Student: The target is a DNA-binding protein from Acidobacteriota: MNPAADWLKQAERDLAAASDSAANGHHEWAAFQAQQCAEKAVKALVQALHGTVLGHAITEILRGLPTSVPVPATLFDNAYELDKVYVMGCYRNEFASGWPADYFTEKTSRELFAHAKQVLEFCRSQIP

The starting nanobody, numbered sequentially along its chain, is: EVQLQASGGGFVQPGGSLRLSCAASGYISSIKVMGWFRQAPGKEREFVSAINWGDSSTTYYADSVKGRFTISRDNSKNTVYLQMNSLRAEDTATYYCAPSSLGVILPSEESYSYWGQGTQVTVSS

Tutor: All structures and binding changes here are computed predictions, not measurements.

Student: The first step is Ser111→Leu in the binder's CDR3, where serine grazes the target's Gly64. How would you characterise its effect?

Tutor: Unfavourable: predicted binding suffers. The variant has no reliable pose, so the cause is unclear. We keep the starting design.

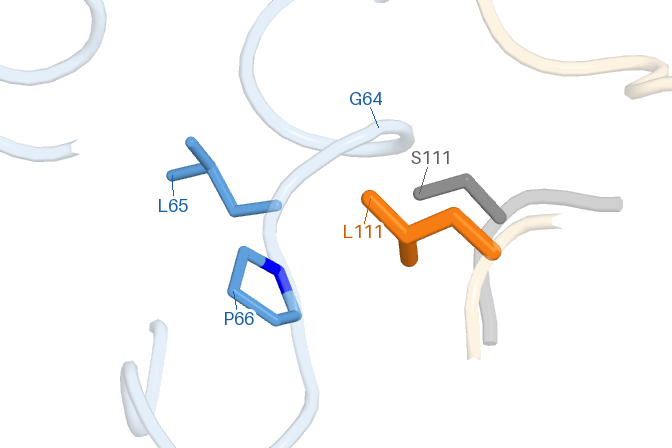
Ser111→Leu by the target's Gly64, Leu65 and Pro66, with the old side chain gray, the new one orange and target residues blue. Here and below, any dashes link polar atoms that lie close in one sampled model; the discussion ignores those that don't recur across predictions.

Student: CDR3's Ser108 has no steady contact with the target. True or false: Ser108→Phe weakens binding.

Tutor: True, it is predicted to weaken. No dependable pose emerges to explain why, and serine stays.

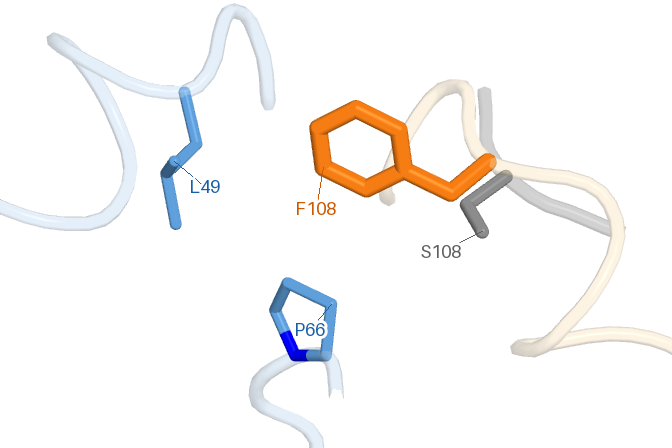
Ser108→Phe near the target's Leu49 and Pro66.

Student: Leu102, also in CDR3, rests against the target's Gly64. Does Leu102→Lys make the binder less effective?

Tutor: No, more effective in the model, and this becomes the current lead. Lysine still lies against Gly64, and the binder's Leu106 gains packing on the target's Leu49. Lysine's hydrocarbon stem may preserve the contact while its charged tip suits the solvent.

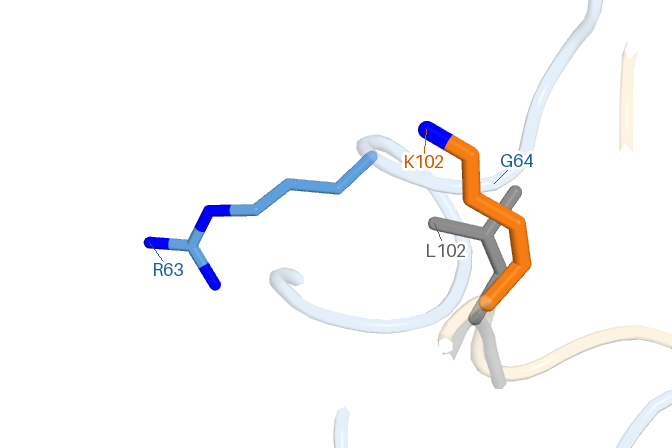
Leu102→Lys beside the target's Arg63 and Gly64.

Student: CDR3's Ile105 forms a backbone-to-backbone hydrogen bond with the target's Thr52 and packs against Thr52 and Leu54. Is binding better with Ile105→Ser?

Tutor: No, it is predicted to be far worse, with no convincing pose. Serine is probably too small and polar to replace isoleucine's hydrophobic packing. Isoleucine stays.

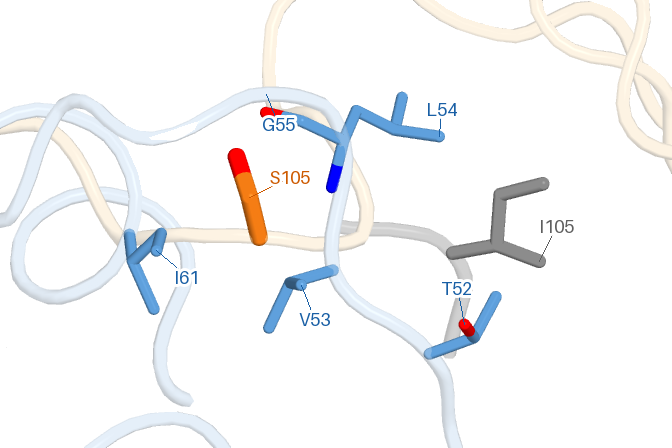
Ile105→Ser laid onto the earlier design's pose, with the target's Thr52, Val53, Leu54 and Ile61.

Student: Gly103 in CDR3 hydrogen-bonds backbone to backbone with the target's Leu54. How does Gly103→Met compare with the current lead?

Tutor: It is expected to bind more tightly, so it takes over. Methionine keeps the backbone bond and adds packing on the target's Leu54 and Glu60. That new surface apparently outweighs the losses: the binder's Lys32 gives up its salt bridge to Glu60, and its Val104 loses the target's Val46 and Val53.

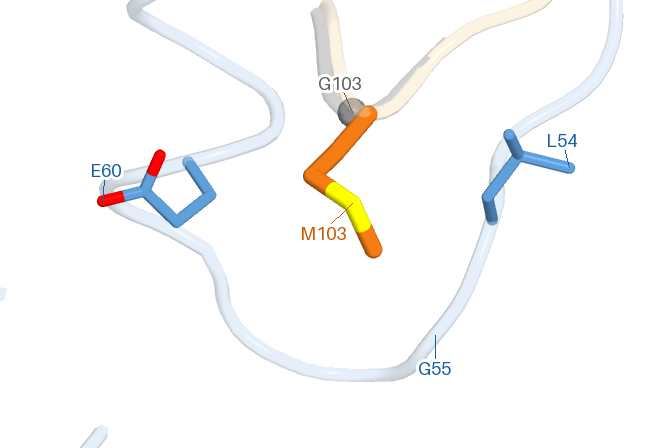
Gly103→Met with the target's Leu54, Gly55 and Glu60.

Student: In CDR2, Thr58 leans on the target's Leu54. What is the effect of Thr58→Ile?

Tutor: Neutral: predicted binding is essentially unaltered. Isoleucine leans on Leu54 too, suggesting that either branched side chain serves. We retain threonine.

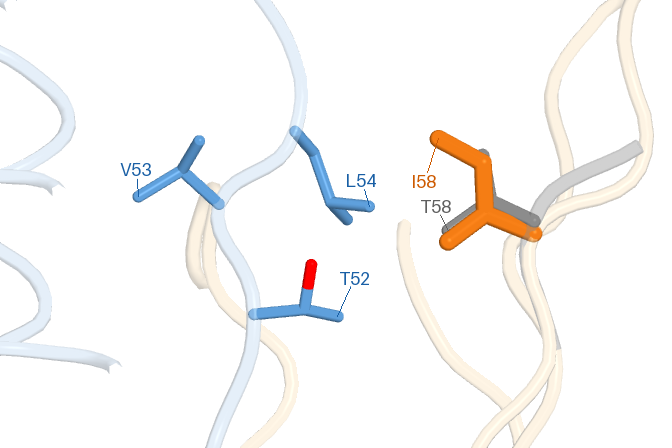
Thr58→Ile near the target's Thr52, Val53 and Leu54.

Student: CDR3's Glu110 packs against the target's Pro66 and Thr67, hydrogen-bonding to both the backbone and side chain of Thr67. True or false: Glu110→Asp makes a weaker binder.

Tutor: True, according to the prediction, so we drop it. Aspartate makes no lasting target contact. It keeps the charge but is one carbon shorter, probably too short to reach Thr67.

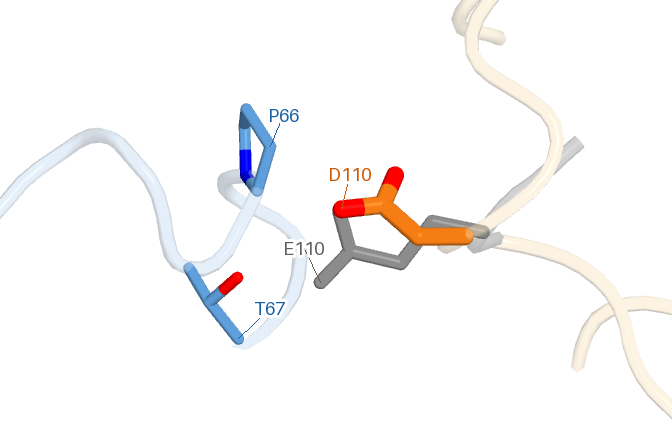
Glu110→Asp by the target's Pro66 and Thr67.

Student: Does Glu110→Lys, replacing that same partner of Pro66 and Thr67, make the binder less effective?

Tutor: Yes, less effective in the model. Lysine also fails to hold on to the target. It has length, but its amine cannot accept hydrogen bonds as a carboxylate does, so both reach and chemistry seem to matter. Glutamate stays.

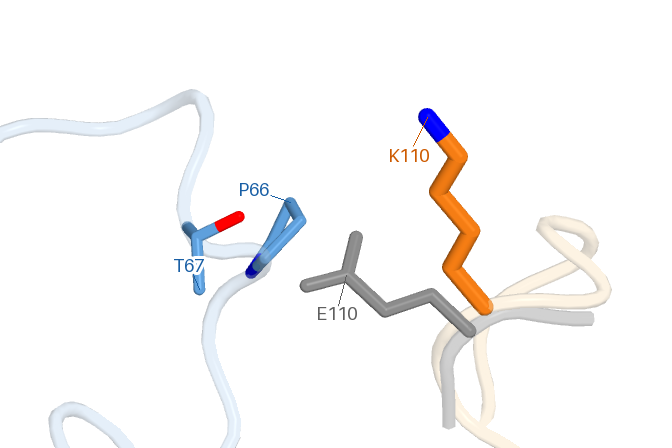
Glu110→Lys by the target's Pro66 and Thr67.

Student: CDR3's Val104 now sits against Ile61 and Gly64 on a target helix. Does Val104→Ser give better binding?

Tutor: No, predicted binding is much worse, and the pose becomes uncertain. A small polar side chain is likely a poor substitute for valine's snug fit on this nonpolar patch. We keep valine.

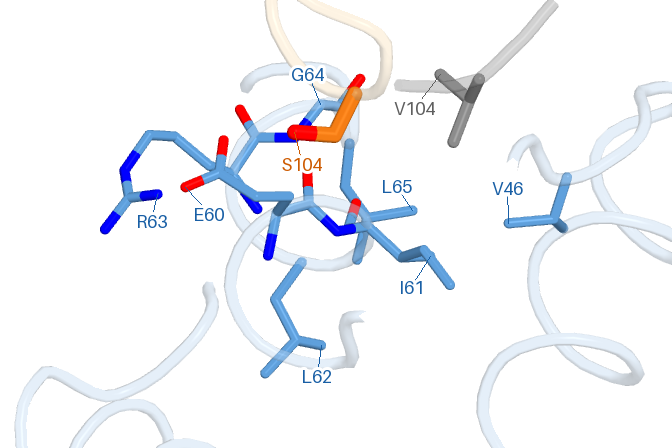
Val104→Ser laid onto the earlier design's pose, among target residues including Val46, Ile61, Gly64 and Leu65.

Student: Ser111 still just brushes the target's Gly64. How does Ser111→Leu compare with the current lead, which carries Lys102 and Met103?

Tutor: It is predicted to bind more tightly and is carried forward. Leucine only skims the target's Gly64, Leu65 and Pro66, but the binder's Val104 regains the target's Val53, and its Leu106 picks up Leu65. The benefit may be indirect, through better seating of the loop. This edit hurt the starting design in the model, so its value evidently depends on the surrounding sequence.

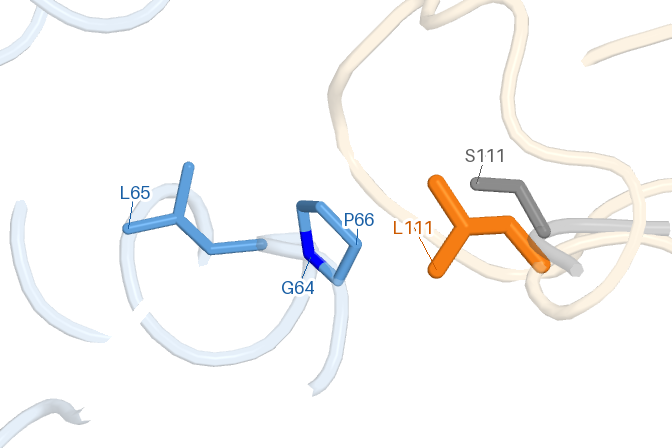
Ser111→Leu by the target's Gly64, Leu65 and Pro66.

Student: In CDR1, Val33 lightly touches the target's Leu54. How would you characterise Val33→Pro?

Tutor: Strongly unfavourable: predicted binding falls sharply, with no trustworthy pose. So faint a contact hardly explains that. Proline restricts the backbone and lacks an amide hydrogen, so it may disturb the nanobody's own structure. Valine stays.

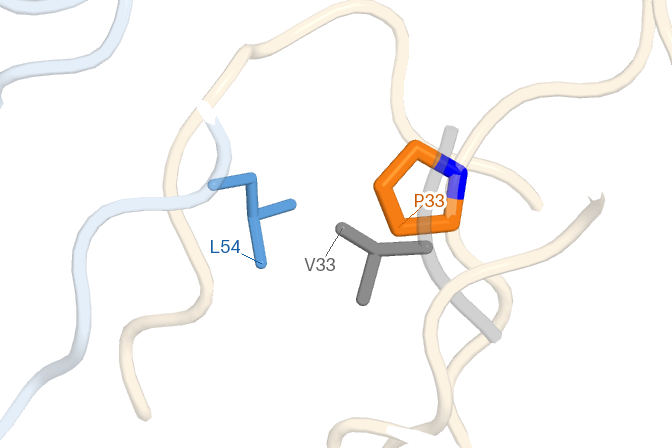
Val33→Pro near the target's Leu54.

Student: The binder's Val104 now nestles against the target's Val53, Ile61 and Gly64. True or false: Val104→Met weakens binding.

Tutor: True, and the predicted loss is large, so we discard it. Methionine keeps Ile61 and Gly64 but trades Val53 for Leu65. The binder's Leu106 shifts from the target's Leu65 to Pro66, which its Leu111 also packs against. Taken with serine, this suggests that the site needs a compact hydrophobic group, and that a longer one displaces the loop.

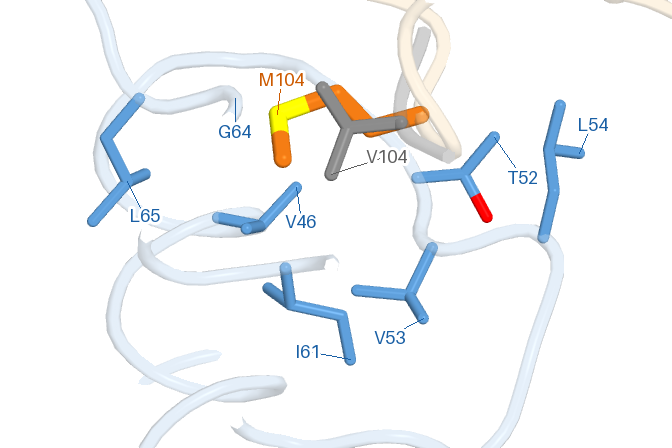
Val104→Met among target residues including Val53, Ile61, Gly64 and Leu65.

Student: CDR3's Pro107 makes glancing contact with the target's Leu49 and His50. Does Pro107→Thr make the binder less effective?

Tutor: No, it is about equally effective in the model. Threonine grazes only His50, and such light contacts probably contribute little. The current lead keeps proline.

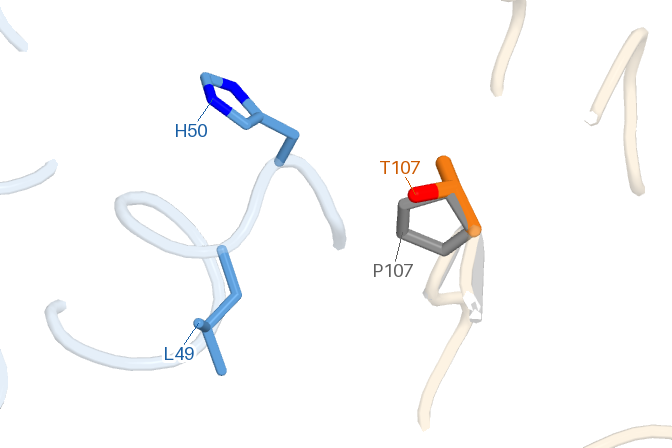
Pro107→Thr beside the target's Leu49 and His50.

Student: The binder's Glu110 still packs on the target's Pro66 and Thr67 and hydrogen-bonds to the latter. Is binding better with Glu110→Asn?

Tutor: No, it is predicted to be far worse. Asparagine finds no stable contact, and the binder's Leu106 loses the target's Leu65. Being both shorter and uncharged, asparagine presumably cannot reproduce glutamate's hold on Thr67. Glutamate remains.

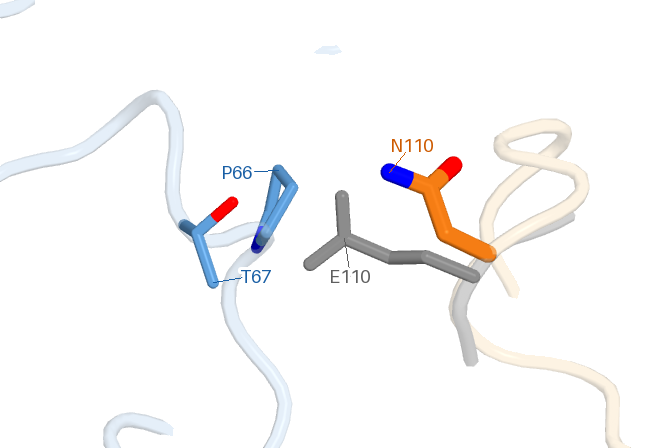
Glu110→Asn by the target's Pro66 and Thr67.

Student: The binder's Ile105 retains its backbone bond to the target's Thr52 and its packing on Thr52 and Leu54. How does Ile105→Thr compare with the current lead?

Tutor: It is expected to bind far more weakly and is set aside. The backbone bond survives, but the packing goes. The binder's Asn52 and Thr58 also lose the target's Leu54, while its framework Tyr60 switches its hydrogen bond from the target's His50 backbone to Thr52. Threonine is branched like isoleucine, so the missing ingredient is probably hydrophobic bulk.

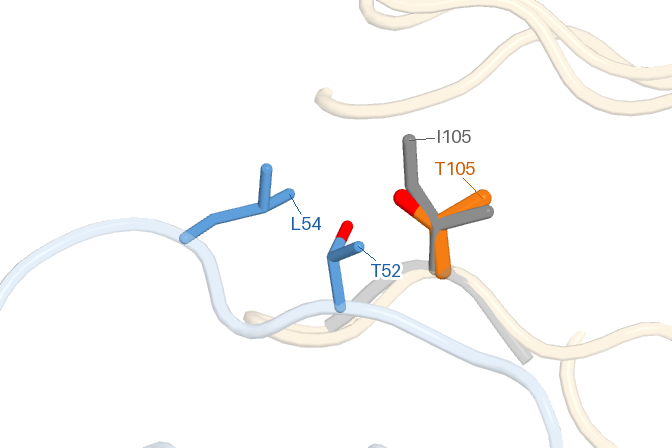
Ile105→Thr with the target's Thr52 and Leu54.

Student: The binder's Ser108 now just reaches the target's Pro66. What is the effect of Ser108→Phe on the current lead?

Tutor: Favourable: predicted binding improves, and we adopt it. The ring packs against the target's Leu49 and Pro66, and the binder's Leu106 gains the target's Val46. An aromatic ring suits these nonpolar surfaces. Since the same edit set back the starting design in the model, the intervening edits may have positioned the loop to use it.

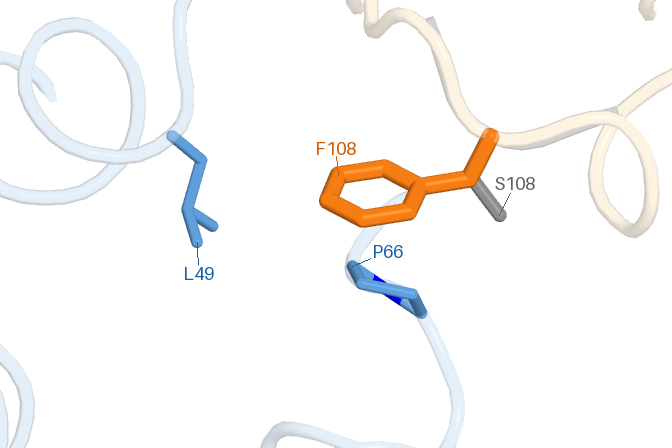
Ser108→Phe with the target's Leu49 and Pro66.

Student: Take the binder's Ile105, backbone-bonded to the target's Thr52 and packed on Thr52 and Leu54. True or false: Ile105→Asn makes a weaker binder.

Tutor: True, much weaker by prediction, so isoleucine stays. Asparagine keeps the backbone bond without the packing. The binder's Val33 gains the target's Leu54, but Thr58 loses it, and the binder's Val104 and Leu106 lose the target's Val53 and Leu65, respectively. As with serine and threonine, a polar side chain seems unable to anchor the loop.

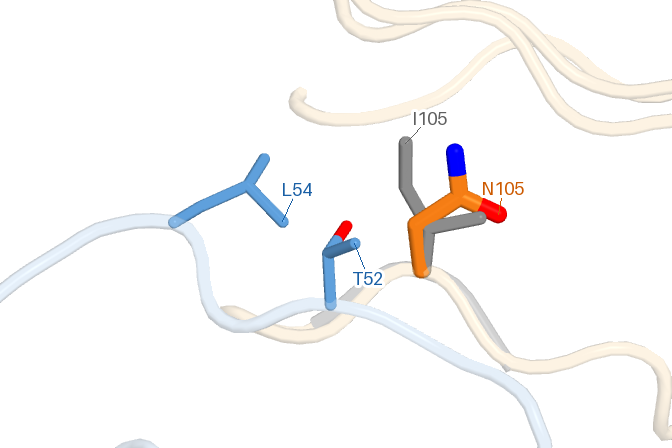
Ile105→Asn with the target's Thr52 and Leu54.

Student: Which design comes out best overall?

Tutor: The one carrying Leu102→Lys, Gly103→Met, Ser111→Leu and Ser108→Phe. It has a confidently modelled interface and is predicted to bind far better than the start: EVQLQASGGGFVQPGGSLRLSCAASGYISSIKVMGWFRQAPGKEREFVSAINWGDSSTTYYADSVKGRFTISRDNSKNTVYLQMNSLRAEDTATYYCAPSSKMVILPFEELYSYWGQGTQVTVSS

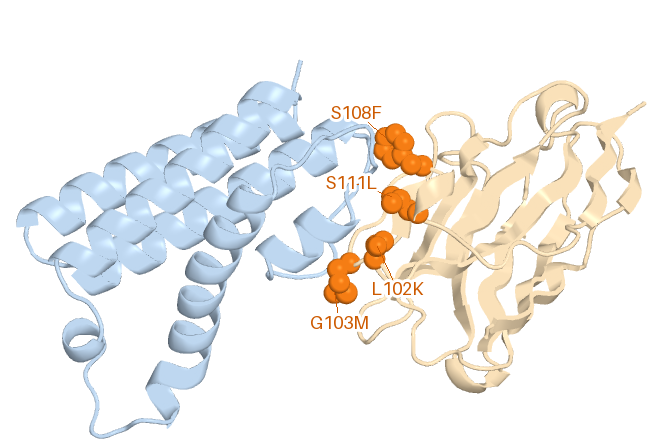
The whole final complex, with the target pale blue, the binder pale orange and side chains that differ from the start as orange spheres.

Student: What does this target want from a binder?

Tutor: The predictions favour a CDR3 whose Met103 and Ile105 pair their backbones with the target's loop at Leu54 and Thr52, backed by well-fitted hydrophobic side chains. In the binder, position 103 benefits from methionine's reach to the target's Leu54 and Glu60, 104 wants compact valine against Val53, Ile61 and Gly64, and 105 wants isoleucine's nonpolar bulk. The binder's Leu106 covers the target's Val46, Leu49 and Leu65, while its Glu110 supplies a long hydrogen-bond acceptor for Thr67. Outside CDR3, the binder's Asn52 and Thr58 meet the target's Leu54, and its Tyr60 holds the stretch from His50 to Thr52.

The model also prefers lysine at binder position 102, and favours Leu111 and Phe108 only with earlier edits in place. Positions 58 and 107 tolerate the replacements tried. The predictions argue against polar residues at 104 or 105, a longer side chain at 104, a shorter or positive one at 110, and proline at 33.